# Swapping side chains on a minibinder against an Anaerovibrio DUF1934 protein

The target is a DUF1934 domain-containing protein from Anaerovibrio, and the sequence used here may be just one domain of it.

Target sequence: MGLEGNMIKIMVSTTGHQRGSDGIVEKVDHQTEGQYYCRNGKHYIKYCDDSLTKDDSVRTTLKTDGGDFFVFRRGAVDTDMRFSLGKTTSTLYRTPYSIMEIKISTKRLAIDIGEATGQVDLCYDMAVNDTLVGEYELQIKIIPSACKQAASPGAPR

The site consists mostly of β-strands and adjoining loops. It includes aromatic target residues such as Y93, Y97 and Y136, aliphatic ones such as L52, V133 and L138, and charged ones such as D22, E26 and R73. The binder is a helical minibinder of 75 residues.

Starting binder: MTEAERYDEAFAPIVHVIFPFISASVVRELARRVREKLEAEGLLPKIPRMSVRAFLEAFIRLAREALREYRRENN

All structures and outcomes here come from computational predictions assessed at the interface, not from measurement. Each design is built on the best one so far, called the template, and compared with it.

## R71N

R71N is predicted to boost binding. In helix 4 of the binder, the arginine hydrogen-bonds to the backbone of target K27, whereas the asparagine bonds to target E26. A short, neutral amide may fit this strand more easily than a long, flexible cation. Elsewhere, binder I22 gains packing on target V28 and binder F19 loses target Q18. This design becomes the template.

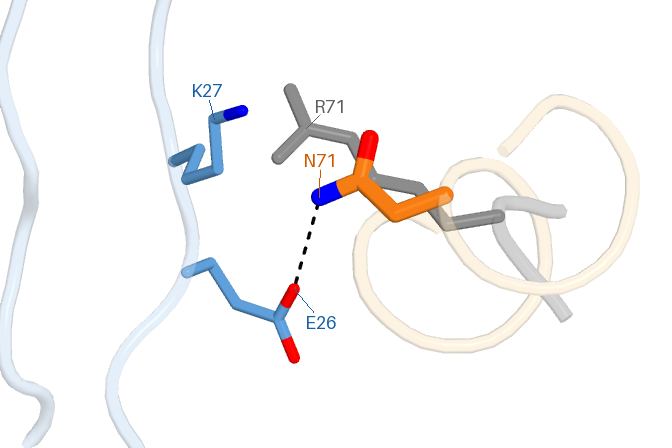
R71N beside target E26 and K27, with the old side chain in gray, the new one in orange and target residues in blue. The close-ups each come from a single predicted structure, whose polar contacts are dashed; the discussion ignores those that don't recur across predictions.

## E57D

E57D is computed to be neutral. Glutamate and aspartate alike only graze target T131 from helix 4, so shortening the acid has little to disturb. The template is unchanged.

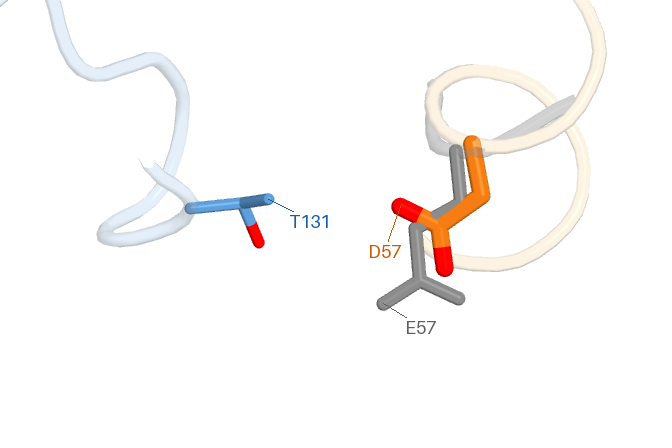
E57D next to target T131.

## L67R

The L67R swap is predicted to diminish binding. The helix 4 leucine rests against target E26. Arginine keeps that contact and adds hydrogen bonds to target Q18 and the K27 backbone, but binder R64 loses its own bond to Q18 and its salt bridge with target D22. The two arginines plausibly compete for one polar patch, so the new bonds come at a neighbor's expense. L67 stays.

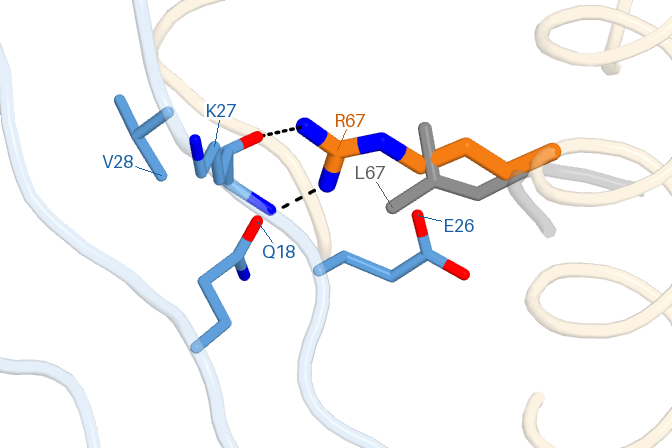
L67R with target Q18, E26, K27 and V28.

## P20Y/N71A

Together, P20Y/N71A are predicted to be tolerated, with no clear gain. In the binder loop after helix 1, tyrosine preserves the proline's backbone hydrogen bond to target R73 and adds packing on target V71, R73 and M81. Alanine at binder position 71 gives up the bond to target E26. Gain and loss may cancel, though neither swap is tested alone, and neither is kept.

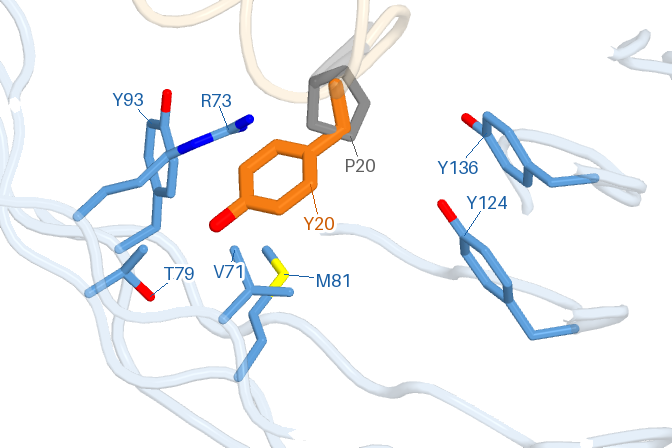
P20Y among target residues including V71, R73 and M81.

## I22T/R64K

I22T/R64K is computed to be favorable. The loop isoleucine packs on target V28, while threonine only brushes V28 and H30. In helix 4, R64 engages target Q18, G20, D22 and I24; lysine leaves them to lie against target V133 and hydrogen-bond to its backbone. Binder H16 also gains a hydrogen bond to target Y93.

Lysine can cover a hydrophobic side chain with its methylenes while its amine reaches a carbonyl, which may be worth more than an exposed salt bridge. The credit cannot be divided, however, and both swaps enter the template.

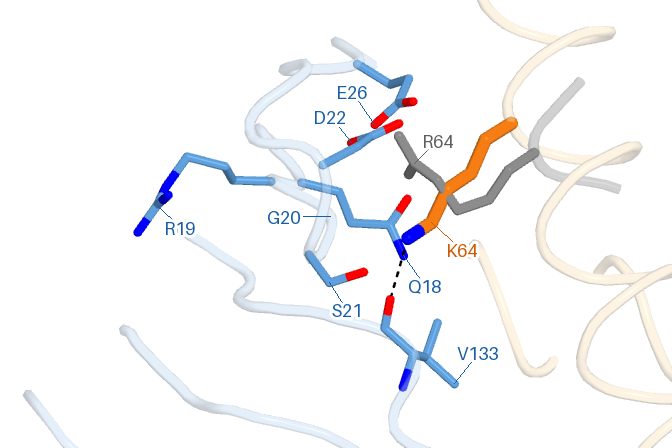
R64K with target Q18, G20, D22 and V133.

## V27F

V27F is predicted to be severely damaging. The valine in helix 2 sits on target L52, but phenylalanine meets target V77 instead and the whole binder shifts. Binder E9 loses its hold on target T53 and K54. The ring is probably too large for the space beside L52, so the template keeps valine.

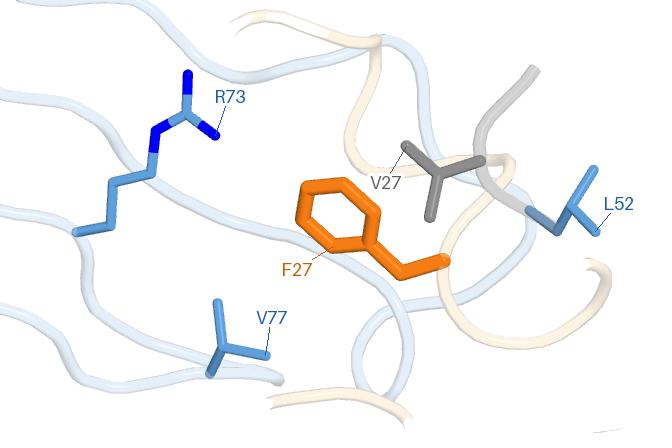
V27F near target L52, R73 and V77.

## F21I/V52H/L56M/R68V

The combination F21I/V52H/L56M/R68V is computed to be strongly unfavorable. Binder F21 reaches from the loop to target T14, V71, L138 and I140, and isoleucine retains only T14 and L138. In helix 4, histidine 52 picks up target S98, methionine 56 trades target N129 for S98 and M100, and valine 68 loses the arginine's packing on target I24. Binder A24 and R28 also come off target L52.

Underfilling the hydrophobic patch around the phenylalanine is a reasonable suspect, but any of these swaps could contribute. None is carried forward.

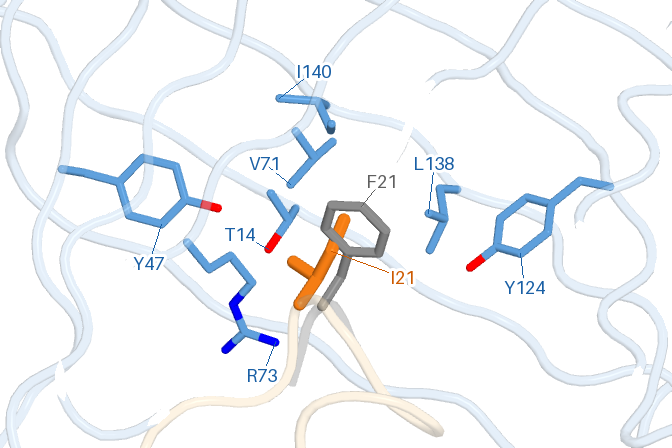
F21I with target T14, V71, L138 and I140.

## A10I/P13W/V17D/K64R

A10I/P13W/V17D/K64R is predicted to diminish binding sharply. Along helix 1, isoleucine 10 contacts target P96 where alanine met Y97. Tryptophan 13 keeps only target V77 from the proline's contacts with T53, V77 and T95. Aspartate 17 still packs on target Y93, adding a hydrogen bond to it and a salt bridge with target R73. In helix 4, arginine 64 abandons target V133 for G20, D22 and I24.

The new polar contacts may not repay the cost of stripping water from a carboxylate beside target Y93 and I102, although that swap is not isolated. The template stands.

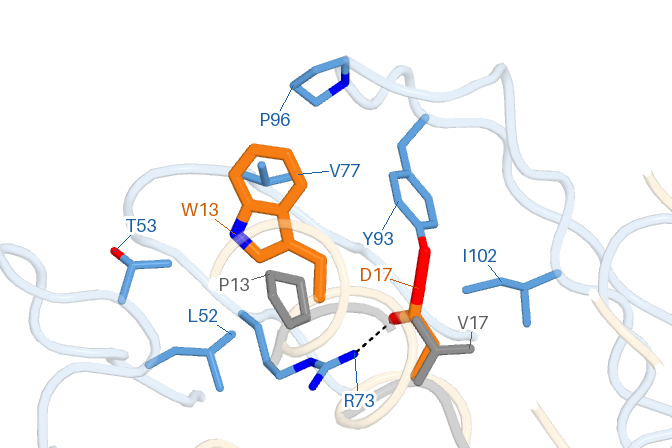
P13W and V17D with target T53, R73, V77, Y93 and I102.

## E9K/I18M

For E9K/I18M, the computed effect is unfavorable. At position 9 in helix 1, lysine keeps target T53 and gains Y97 and a salt bridge with D55, but loses the glutamate's packing and backbone bond at target K54. Methionine 18 preserves the backbone bond to target Y136 and reaches V133, while binder I60 and K64 lose their packing on that valine. Methionine may be displacing helix 4 there, or the charge reversal may be responsible. Both swaps are dropped.

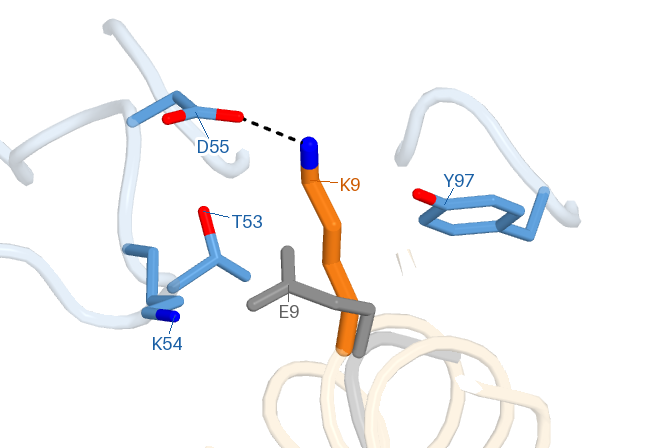
E9K with target T53, K54, D55 and Y97.

## R28M/E57D/I60M/R68E

R28M/E57D/I60M/R68E is predicted to be highly damaging. The binder changes pose, and in helix 2 methionine 28 lies on target A76 where arginine lay on L52. In helix 4, positions 60 and 68 keep only glancing contact with target V133 and I24, and position 57 drifts off target T131.

E57D was neutral alone, which points toward the other swaps. Removing both arginines and adding an acid near target D22 could be electrostatically costly. The template remains as it was.

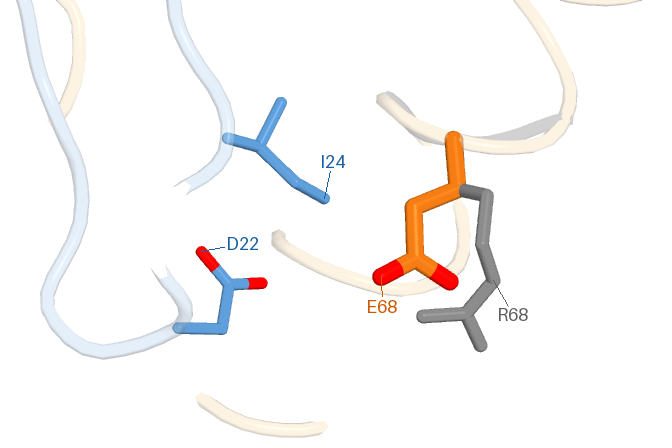
R68E near target D22 and I24, with the old binder laid onto the new pose.

## A24V

A24V is predicted to weaken binding. The helix 2 alanine packs on target L52, and valine keeps this while adding target D49. Farther away, binder L67 loses target V28. A branched side chain may wedge the helix away from the target loop and put nonpolar bulk against an acid, so alanine is retained.

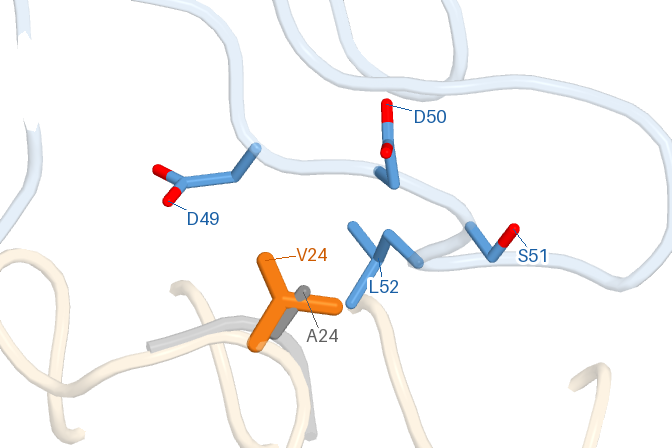
A24V beside target D49, D50, S51 and L52.

## R28E

Reversing a charge with R28E is computed to be very unfavorable. Both side chains pack on target L52, so the direct contact does not explain it. Repulsion from nearby target D49 and D50 is one possibility. Helix 1 is also affected: binder E9 loses its bond to the target K54 backbone, and binder H16 its bond to target Y93. R28 stays in the template.

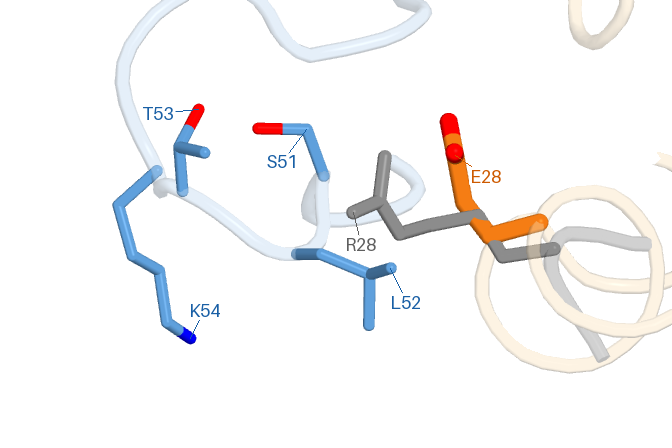
R28E with target S51, L52, T53 and K54.

## P13F/P20G/L38F/E57K

P13F/P20G/L38F/E57K is predicted to be advantageous. In helix 1, phenylalanine 13 keeps the proline's contacts with target T53, V77 and T95 and extends to L52, A76, P96 and Y97. Glycine 20 preserves the backbone bond to target R73, position 38 in helix 2 stays off the interface, and lysine 57 only skims target T131, as glutamate did. Binder E9 exchanges its hydrogen bond to target K54 for one to Y97.

The ring bridging these target loops is the most visible gain, and removing a helical proline may also help. Still, no swap is isolated, and the earlier tryptophan at 13 reached only V77, so size alone is unlikely to suffice. All four swaps join the template.

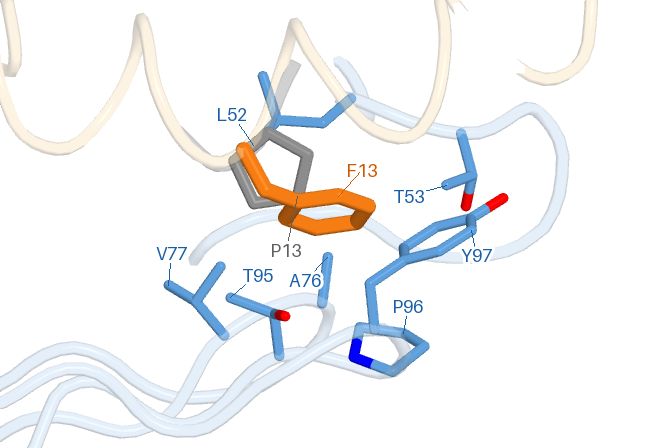
P13F among target L52, T53, A76, V77, T95, P96 and Y97.

## F21Y/S23D

The pair F21Y/S23D is computed to be unfavorable. Tyrosine 21 still packs on target T14 and L138, but loses the phenylalanine's contact with V71 and its backbone bond to T14. In the same binder loop, serine 23 lightly touches target H30, and aspartate also approaches target D29. A hydroxyl in a hydrophobic patch or an acid near another acid could each be costly. Neither swap is adopted.

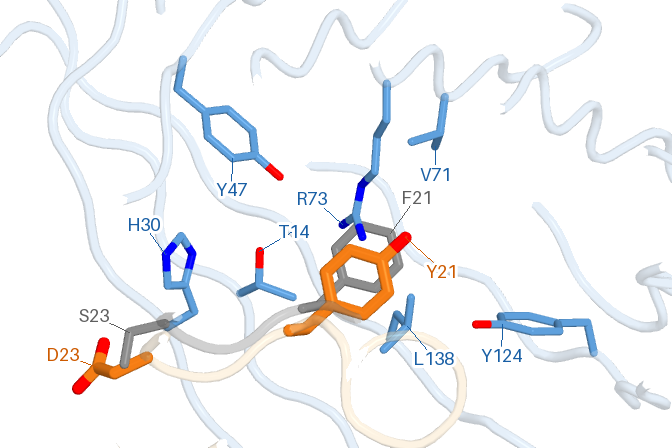
F21Y and S23D with target T14, H30, V71 and L138.

## K57Y

K57Y is predicted to leave binding about the same. Tyrosine packs on target T131, which lysine only grazes, while binder A24 loses target D50. As with E57D, this helix 4 position appears peripheral, and the template keeps lysine.

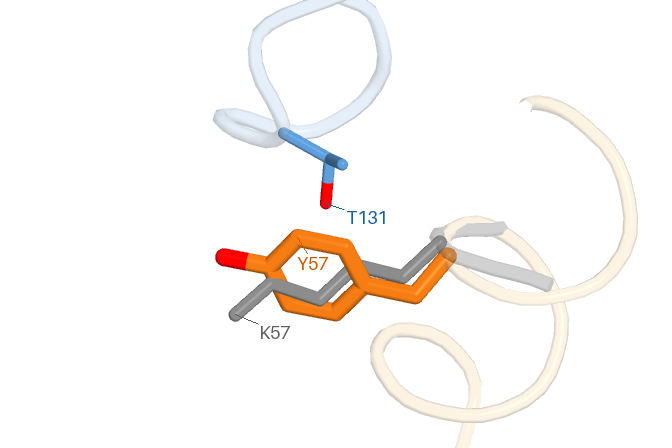
K57Y beside target T131.

## I18G/F21R

I18G/F21R is predicted to be deeply damaging, and the binder can no longer be placed with confidence. In the template, I18 packs on target V133 and bonds through its backbone to Y136, while F21 occupies the patch at target T14, V71 and L138. Glycine removes one hydrophobic side chain and arginine replaces the other with a charge, plausibly undoing the anchoring of this segment. The new contacts cannot be read reliably, and the design is discarded.

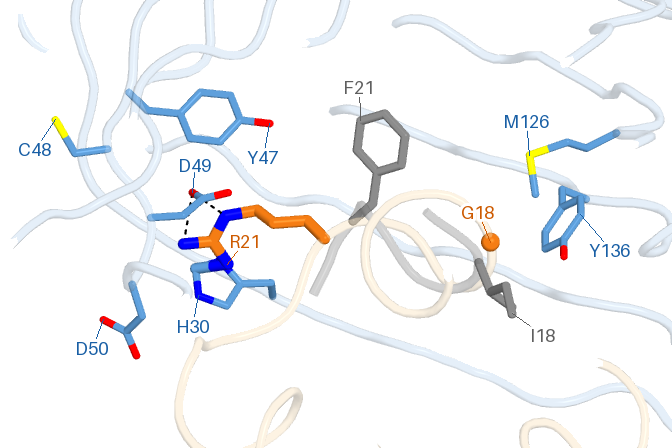
F21R and I18G, shown with target residues including H30, Y47, D49, M126 and Y136.

## What this target asks of a binder

The best design overall carries P13F/P20G/I22T/L38F/E57K/R64K/R71N. Its interface is modelled with confidence, and it is predicted to bind far better than the starting binder.

Final binder: MTEAERYDEAFAFIVHVIFGFTSASVVRELARRVREKFEAEGLLPKIPRMSVRAFLKAFIRLAKEALREYNRENN

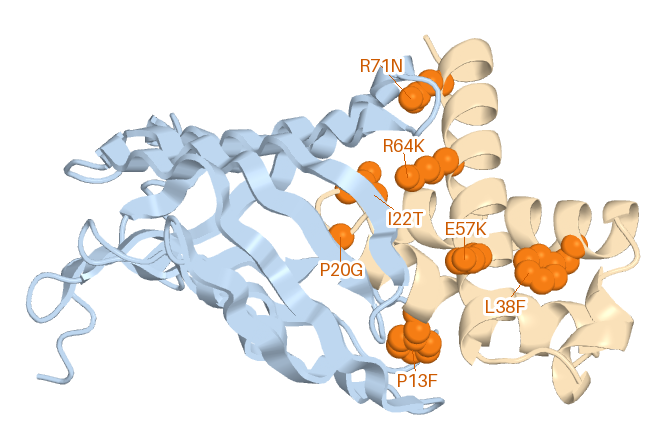
The final complex, with the target in pale blue, the binder in pale orange and side chains that differ from the start as orange spheres.

The predictions favor a hydrophobic center: binder F13 between the target loops bearing L52 and Y97, V17 on target Y93, M100 and I102, I18 on target V133, and F21 on target T14, V71 and L138. Backbone hydrogen bonds from binder positions 18, 20 and 21 accompany this packing. The evidence for these side chains comes from combined swaps, so their separate contributions remain uncertain.

Single swaps speak more directly for helix 2, favoring small A24 and V27 against the target's D50 to L52 loop, and arginine over glutamate at 28. In helix 4, the predictions favor leucine at 67 and asparagine at 71 near target E26. Less certainly, they favor I60 and K64 at target V133 and R68 near target D22 and E26. Binder position 57 appears permissive.

They argue against extra bulk at binder positions 24 and 27, an acid at 28, arginine at 67 and, more tentatively, polar groups at 17 and 21. An added hydrogen bond or salt bridge is no guarantee of a predicted gain, especially when it displaces contacts already in place.